# Substitutions in an antibody Fv modelled against a bacterial V-ATPase F subunit

The target was the F subunit of a bacterial vacuolar H+-transporting two-sector ATPase, possibly a single domain of it.

Target sequence: MKFFAIGDETMVAGFNLVGVDGIVVEGADDALEALDKALNSKDVGIVIVSERIASQIQERIEEYTFTHTFPLIIEVPDRTGPVEGRTSIRDLVRSAVGFNV

Starting Fv: VH: EVQLQQSGAELVRPGALVKLSCKASGFTITNNFMHWVKQRPEQGLEWIGRINPKYGKTIYDPKFQGKASITADTSSNTAYLQLSSLTSEDTAVYYCARESFDSLEGLLDYWGQGTSVTVSS VL: DIQMTQSPASLSVSVGETVTITCRASENINDFLAWYQQKQGKSPQLLVYAADNLADGVPSRFSGSGSGTQYSLKINSLQSEDFGNYYCQHGTILSPVTFGGGTKLEIK

Folding the sequences together gives this model.
Amino acid sequence: MKFFAIGDETMVAGFNLVGVDGIVVEGADDALEALDKALNSKDVGIVIVSERIASQIQERIEEYTFTHTFPLIIEVPDRTGPVEGRTSIRDLVRSAVGFNV
Amino acid sequence: EVQLQQSGAELVRPGALVKLSCKASGFTITNNFMHWVKQRPEQGLEWIGRINPKYGKTIYDPKFQGKASITADTSSNTAYLQLSSLTSEDTAVYYCARESFDSLEGLLDYWGQGTSVTVSS
Amino acid sequence: DIQMTQSPASLSVSVGETVTITCRASENINDFLAWYQQKQGKSPQLLVYAADNLADGVPSRFSGSGSGTQYSLKINSLQSEDFGNYYCQHGTILSPVTFGGGTKLEIK
């Protein structure tokens, strides 16, 4: 079970230092391809996405997390900090649990 | 069983255009990247480019920009390579290959049988 | 772009011998390296992925090793069906694919 990081150069380099493979992406198109491949990999259990990148592909992340339990998608701040006004995985999970309770 | 079936050999004149096909069976190309690789007689492998059929996005080796055009038809589960302005340098065997999504590498785990293109004057 | 330097370019050996083929990357490729075998007149076939994992159906006399910029394919106790061309390859999810120049393995 591996981690895989998707984000900017600084984020990916930081994760590489602790043995987490990653890919540097600049925009939504590259991020969608990286995400789809990581989510289909048999070896990946957790995909780490910078919040800035996640905000650009939020619909795909929401679609995936609604239909799948694994791999997990975790959003982390990049060098620019959290992106205001977007839905995180925590908020999606919280909403789903609240609806069922 | 995963298979990639390529179209038959082509004998063409310089300056012509040719379109090669690669029909996949045993998997759906929309969940994979499809690659094209050139091999001149008695030469090594040269990567041409690849397509993501799900989004239609292509990436090419700069050497093949303007020479090659890669497309896919998801309804027929087929990838295509179009070669334009053919010269003797384009005489080669052309392979299609699937990029495995089982790992994070750009692995080419299944290859077609190859299509021979001969450009003769 | 990452360059892959493969050596030797050709090798003439006998059945039963052990050979090593090397591939050097121009920068650290983090074990994102595959090896392919191409027998004469056939398409390439995947042998090794992630530097040291054998693909399904590949005999255990094949092994991959290495890290960083230096990688090797070892073939123990060569058999007659092992002669042909061998290529290393680097690629990641979004990067271009890069092949080594190839190694022709010939019967002595």

The site centred on a helical stretch from Asp29 to Asn40, in which acidic Asp30, Glu33 and Asp36 lay near Lys37. It was bordered by strand residues Phe4, Gly22 and Ile23 and loop residues including Asp21, Ser41 and Lys42.

All structures and changes in binding described here were predicted, not measured. Heavy- and light-chain residues carry the prefixes H: and L:, target residues carry none, and numbering is sequential along each chain. Each mutant was built on and compared with the reference, the best design up to that point, initially the starting Fv.

(1) With H:Phe33 to Gln and H:Asn52 to Lys, predicted binding became much worse. Both original residues had packed against Glu33, and H:Asn52 had also hydrogen-bonded to it. The mutant could not be placed reliably on the target. A lysine near this carboxylate evidently did not make up for the lost fit, though the two substitutions were not separated.

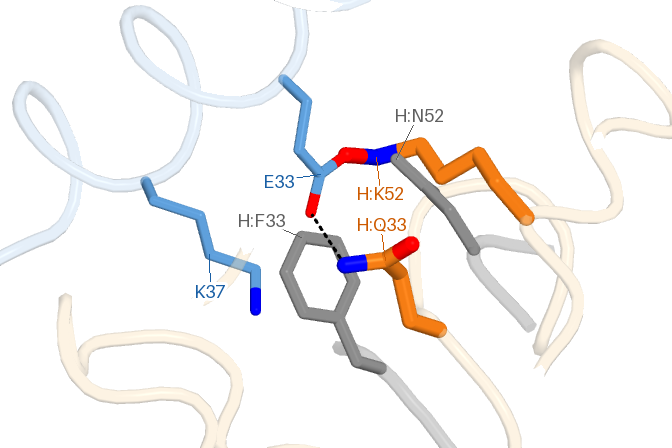
H:Asn52 to Lys and H:Phe33 to Gln near Glu33 and Lys37, with old side chains gray, new ones orange and target residues blue. The close-ups each come from a single predicted structure, whose polar contacts are dashed; the description keeps to bonds found in a majority of the models.

(2) For H:Ser103 to Gly, the computed verdict was a severely impaired binder. The serine had only grazed Lys37 and Ser41, so lost contacts hardly explained why no dependable complex emerged. Glycine may have made the CDR-H3 loop too flexible.

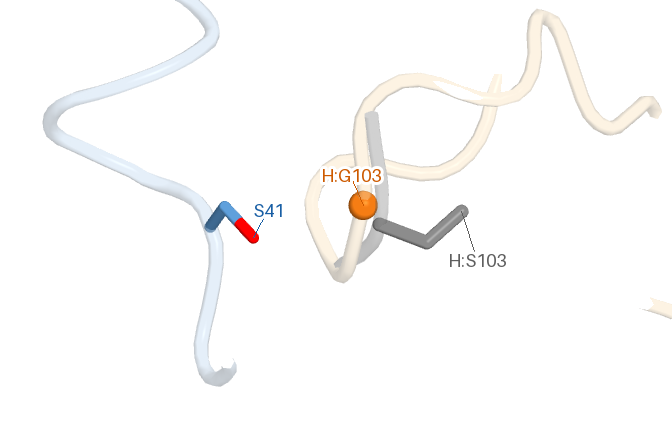
H:Ser103 to Gly near Ser41, with the mutant overlaid on the reference pose.

(3) With H:Ser103 to Tyr and H:Leu104 to Val, the modelled association was on par with the reference. H:Tyr103 formed a backbone hydrogen bond to Lys37, while the shorter H:Val104 kept the leucine's contact with Phe4 but lost Ala38 and Ser41. Gain and loss may have cancelled, and neither substitution was retained.

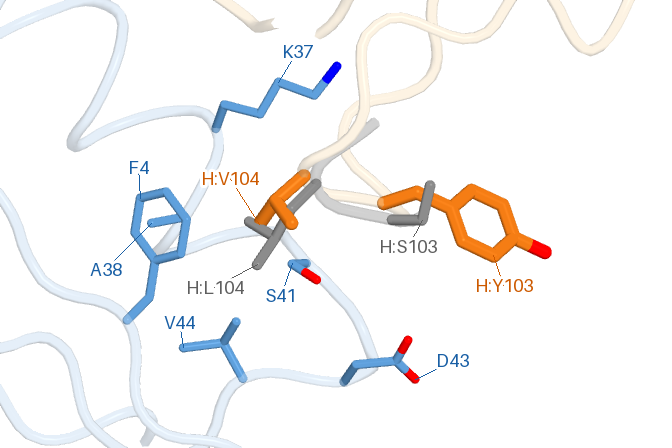
H:Leu104 to Val and H:Ser103 to Tyr among Phe4, Lys37, Ala38, Ser41 and Val44.

(4) For H:Arg50 to Glu with H:Glu105 to Thr, the predicted outcome was a large loss of affinity. The arginine had formed a salt bridge with Glu33, and the backbone of H:Glu105 had hydrogen-bonded to Lys37. No convincing binding mode remained. Repulsion between H:Glu50 and Glu33 was a plausible cause, although the threonine may have contributed.

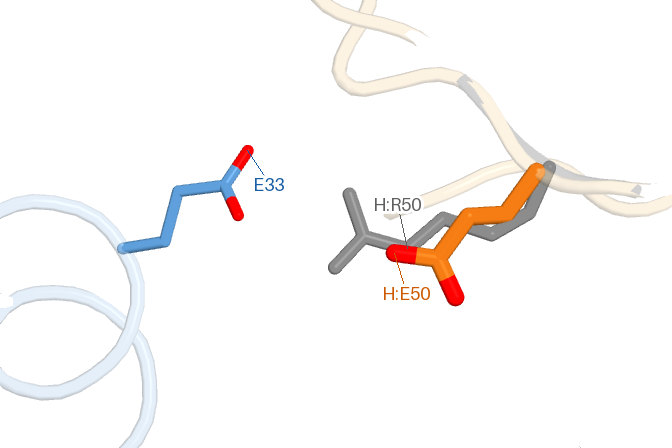
H:Arg50 to Glu beside Glu33, with the mutant overlaid on the reference pose.

(5) Versus the reference, H:Asp102 to Trp with L:Ile93 to Tyr was predicted to bind much worse. The aspartate had paired with Lys42, and the isoleucine had lain against Phe4 and Lys37. The mutant's placement was uncertain. Removing the complementary charge, crowding the isoleucine's space with a ring, or both could have been responsible.

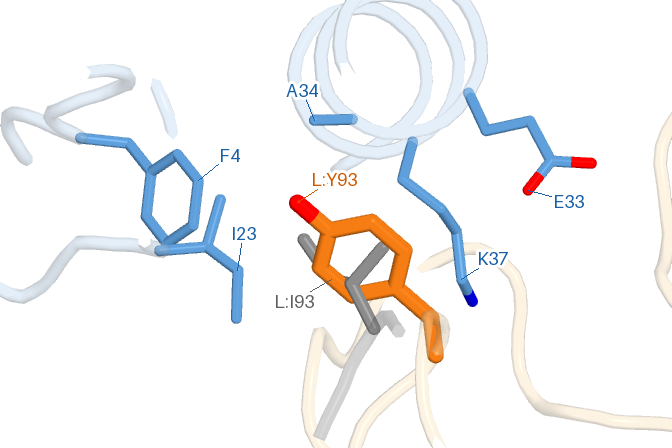
L:Ile93 to Tyr among Phe4, Ile23, Glu33, Ala34 and Lys37.

(6) H:Ser100 to Ala outperformed the reference in predicted binding. The backbone hydrogen bond from this position to Lys37 survived, as it needed no hydroxyl. H:Phe33 gained packing against Lys37 and H:Ser103 a backbone hydrogen bond to it, while packing was lost between H:Phe101 and Lys37, H:Asp102 and Lys42, and H:Leu104 and Ala38. The benefit therefore seemed indirect, perhaps a resettling of the loop. This mutant became the reference.

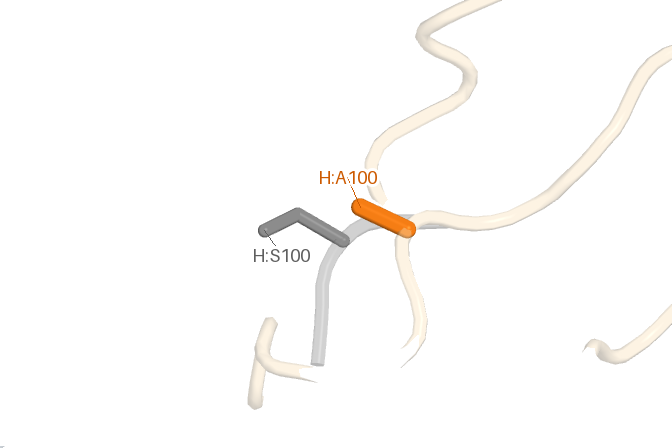
H:Ser100 to Ala, with no target residue close enough to be drawn.

(7) With L:Thr92 to Phe and L:Ile93 to Val, predicted binding became much better. The threonine had made no stable contact, whereas the phenyl ring lay over Asp21 and Gly22, where glycine's lack of a side chain plausibly left room. The smaller valine kept Ile23 and Ala34, and exchanged packing on Lys37 for Phe4 contact and a backbone hydrogen bond to Lys37.

H:Phe101 also gained contacts with Asp36, Lys37 and Ser41. The H:Arg50–Glu33 salt bridge was lost, as were the contacts of H:Phe33 and H:Ala100 with Lys37. Better nonpolar coverage of the strands probably outweighed these losses. Both substitutions entered the reference, and neither could be credited alone.

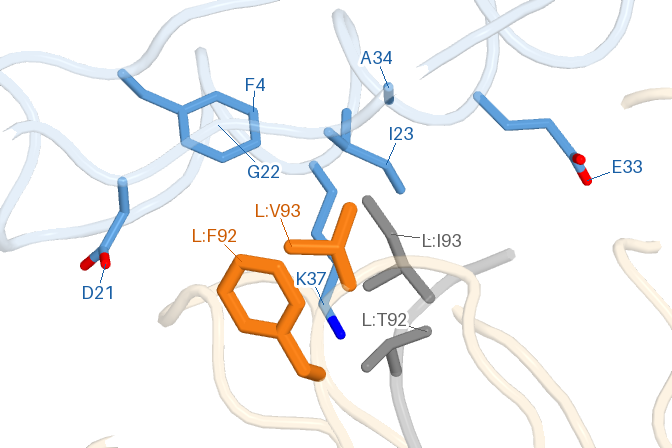
L:Ile93 to Val and L:Thr92 to Phe against Phe4, Asp21, Gly22, Ile23, Ala34 and Lys37.

(8) For L:Phe92 to Thr with L:Leu94 to Phe, the computed verdict was a greatly weakened binder. The reversion removed the ring from Asp21 and Gly22, while a bulkier residue replaced a leucine fitted among Ile23, Asp30, Glu33 and Ala34. No reliable complex was obtained. Since earlier designs had docked with L:Thr92, crowding at L:94 was a reasonable but untested suspect.

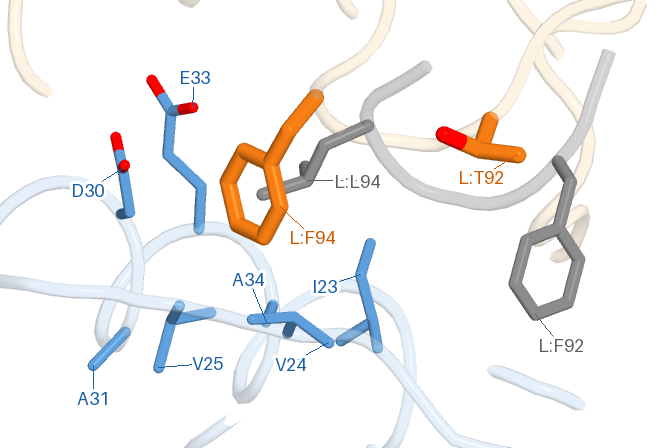
L:Leu94 to Phe and L:Phe92 to Thr, shown with Ile23, Asp30, Glu33 and Ala34.

(9) With H:Tyr55 to Trp and H:Glu99 to Trp, the modelled association was strongly disfavored relative to the reference. The tyrosine had packed against Leu32 and Glu33 and hydrogen-bonded to Asp36, and the glutamate had formed a salt bridge with Lys37. The mutant had no well-defined position, possibly because two large indoles disturbed these polar pairings.

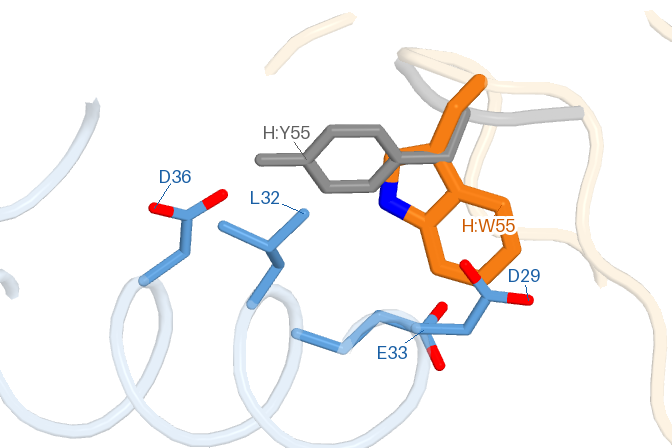
H:Tyr55 to Trp near Asp29, Leu32, Glu33 and Asp36, overlaid on the reference pose.

(10) For H:Tyr55 to Lys alone, the predicted outcome was a steep loss of affinity. Although lysine complemented the nearby acids in charge, no trustworthy complex formed in the model. A flexible chain apparently could not replace a ring that both covered Leu32 and Glu33 and held a hydroxyl toward Asp36.

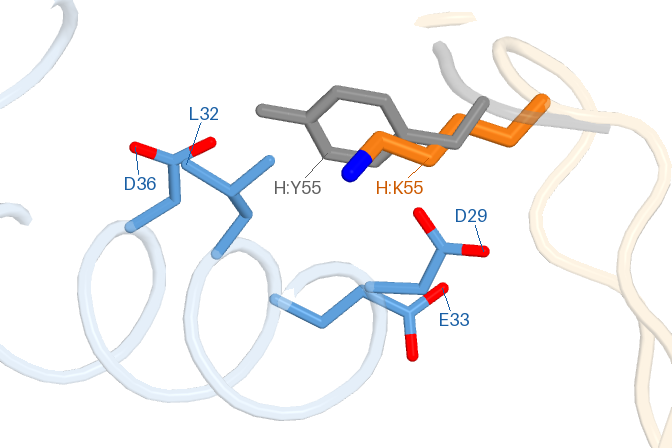
H:Tyr55 to Lys near Asp29, Leu32, Glu33 and Asp36.

(11) Versus the reference, L:Phe92 to Tyr was predicted to bind about equally well. Packing on Asp21 and Gly22 gave way to a hydrogen bond with the Gly22 backbone. H:Ser103 gained a backbone hydrogen bond to Lys37, while those from L:Val93 to Lys37 and H:Phe101 to Ser41 disappeared. The exchange appeared even, and phenylalanine was kept.

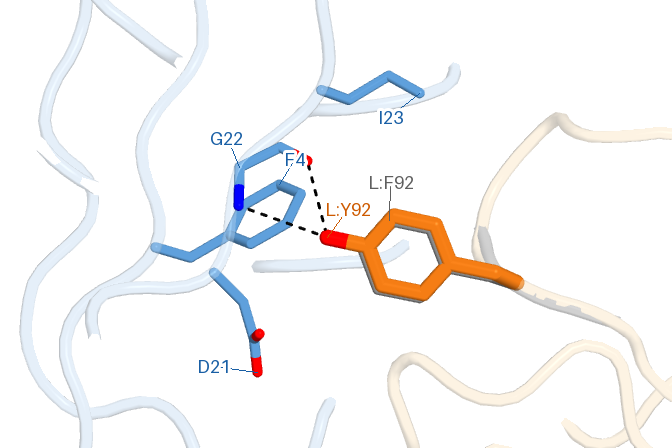
L:Phe92 to Tyr beside Phe4, Asp21, Gly22 and Ile23.

(12) H:Tyr55 to Ser with L:Phe32 to Ile fell far below the reference in predicted binding. One ring was removed from Leu32 and Glu33 and another from Asp21, and the docking became unreliable. Serine retained a hydroxyl but was probably too short to reach Asp36. The isoleucine's share of the effect was unknown.

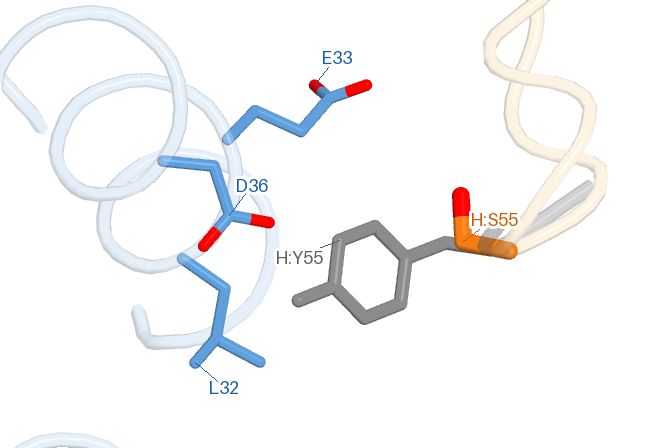
H:Tyr55 to Ser near Leu32, Glu33 and Asp36, overlaid on the reference pose.

(13) With H:Phe101 to Ser and H:Ser103 to Thr, predicted binding improved. H:Ser101 only brushed the target, giving up the phenylalanine's packing on Asp36 and Lys37 and its backbone bond with Ser41. However, H:Thr103 and H:Ala100 gained backbone hydrogen bonds to Lys37, while L:Val93 lost its own. H:Leu104 reached Ser41, and L:Phe92 reached Phe4. Less bulk at H:101 or a stiffer, branched residue at H:103 may have seated the loop better. The pair was carried into the reference.

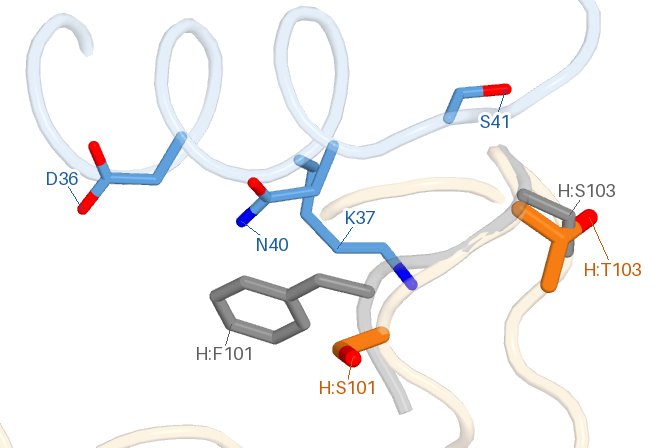
H:Phe101 to Ser and H:Ser103 to Thr near Asp36, Lys37, Asn40 and Ser41.

(14) For L:Phe32 to Tyr, the computed verdict was an equivalent binder. The ring still packed against Asp21 and added a hydrogen bond to it, which may merely have replaced bonds to water. The reference was unchanged.

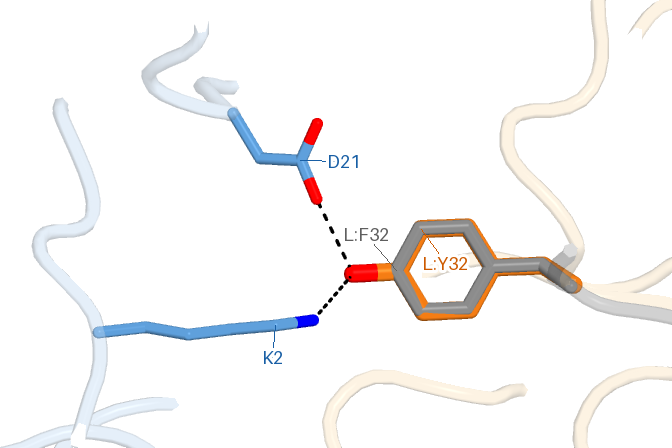
L:Phe32 to Tyr near Lys2 and Asp21.

(15) With H:Tyr55 to Asn, the modelled association was heavily disfavored. Asparagine hydrogen-bonded to Glu33 but lost the tyrosine's packing and its bond to Asp36. H:Lys54 no longer lay close to the like-charged Arg60, yet this did not compensate. The result again suggested that the position needed tyrosine's ring and reach.

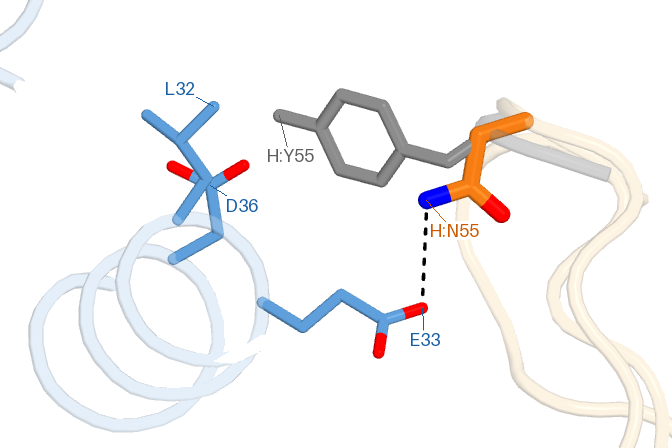
H:Tyr55 to Asn near Leu32, Glu33 and Asp36.

(16) For H:Asn52 to Val with H:Lys57 to Leu, the predicted outcome was a major loss of affinity. These nonpolar side chains could supply neither the asparagine's hydrogen bond to Glu33 nor the lysine's salt bridges with Asp30 and Glu33. No credible complex remained, probably because the carboxylates were left without partners.

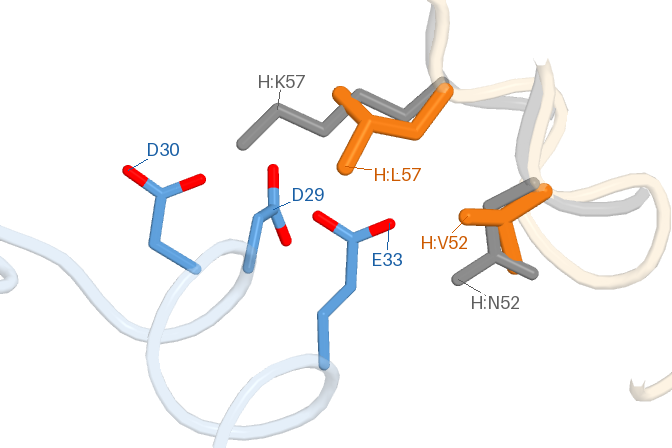
H:Lys57 to Leu and H:Asn52 to Val near Asp29, Asp30 and Glu33, overlaid on the reference pose.

The best design overall was mutant 13, which carried H:Ser100 to Ala, H:Phe101 to Ser, H:Ser103 to Thr, L:Thr92 to Phe and L:Ile93 to Val. Its interface was modelled with confidence, and it was predicted to bind far better than the starting Fv.

Final Fv: VH: EVQLQQSGAELVRPGALVKLSCKASGFTITNNFMHWVKQRPEQGLEWIGRINPKYGKTIYDPKFQGKASITADTSSNTAYLQLSSLTSEDTAVYYCAREASDTLEGLLDYWGQGTSVTVSS VL: DIQMTQSPASLSVSVGETVTITCRASENINDFLAWYQQKQGKSPQLLVYAADNLADGVPSRFSGSGSGTQYSLKINSLQSEDFGNYYCQHGFVLSPVTFGGGTKLEIK

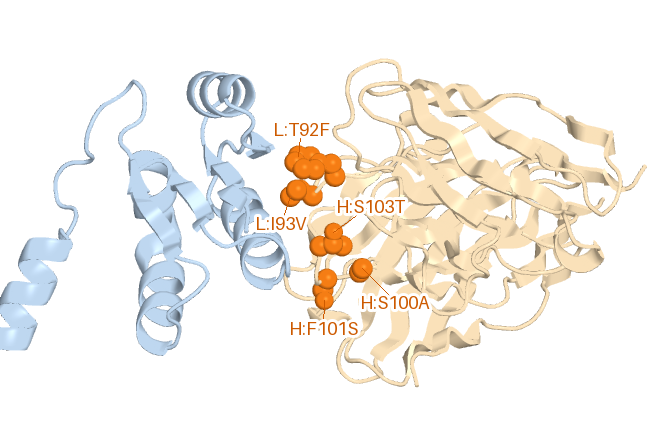
The final complex, with the target pale blue, the binder pale orange and side chains that differ from the start as orange spheres.

Taken together, the predictions favored polar partners for the acidic helix face: H:Asn52 for Glu33, H:Lys57 for Asp30 and Glu33, and H:Lys54 for Asp36. Tyrosine at H:55 supplied both packing and a hydrogen bond, and every mutant replacing it fared much worse. The target's lysines were met by acids, H:Glu99 at Lys37 and H:Asp102 at Lys42. Lys37 also received backbone hydrogen bonds from H:100, H:103 and H:105, in a loop that did best with alanine, serine and threonine at H:100, H:101 and H:103.

Around Phe4, Asp21, Gly22, Ile23 and Ala34, the predictions favored phenylalanine or tyrosine at L:32 and L:92, with aliphatic residues at L:93, L:94 and H:104. Added hydroxyls on those rings brought no clear gain. Glycine at H:103 and lysine or asparagine at H:55 were disfavored on their own. On the weaker evidence of paired substitutions, so were an acid at H:50, large rings at L:93 or L:94, and hydrophobic replacements for the binder's salt-bridging residues.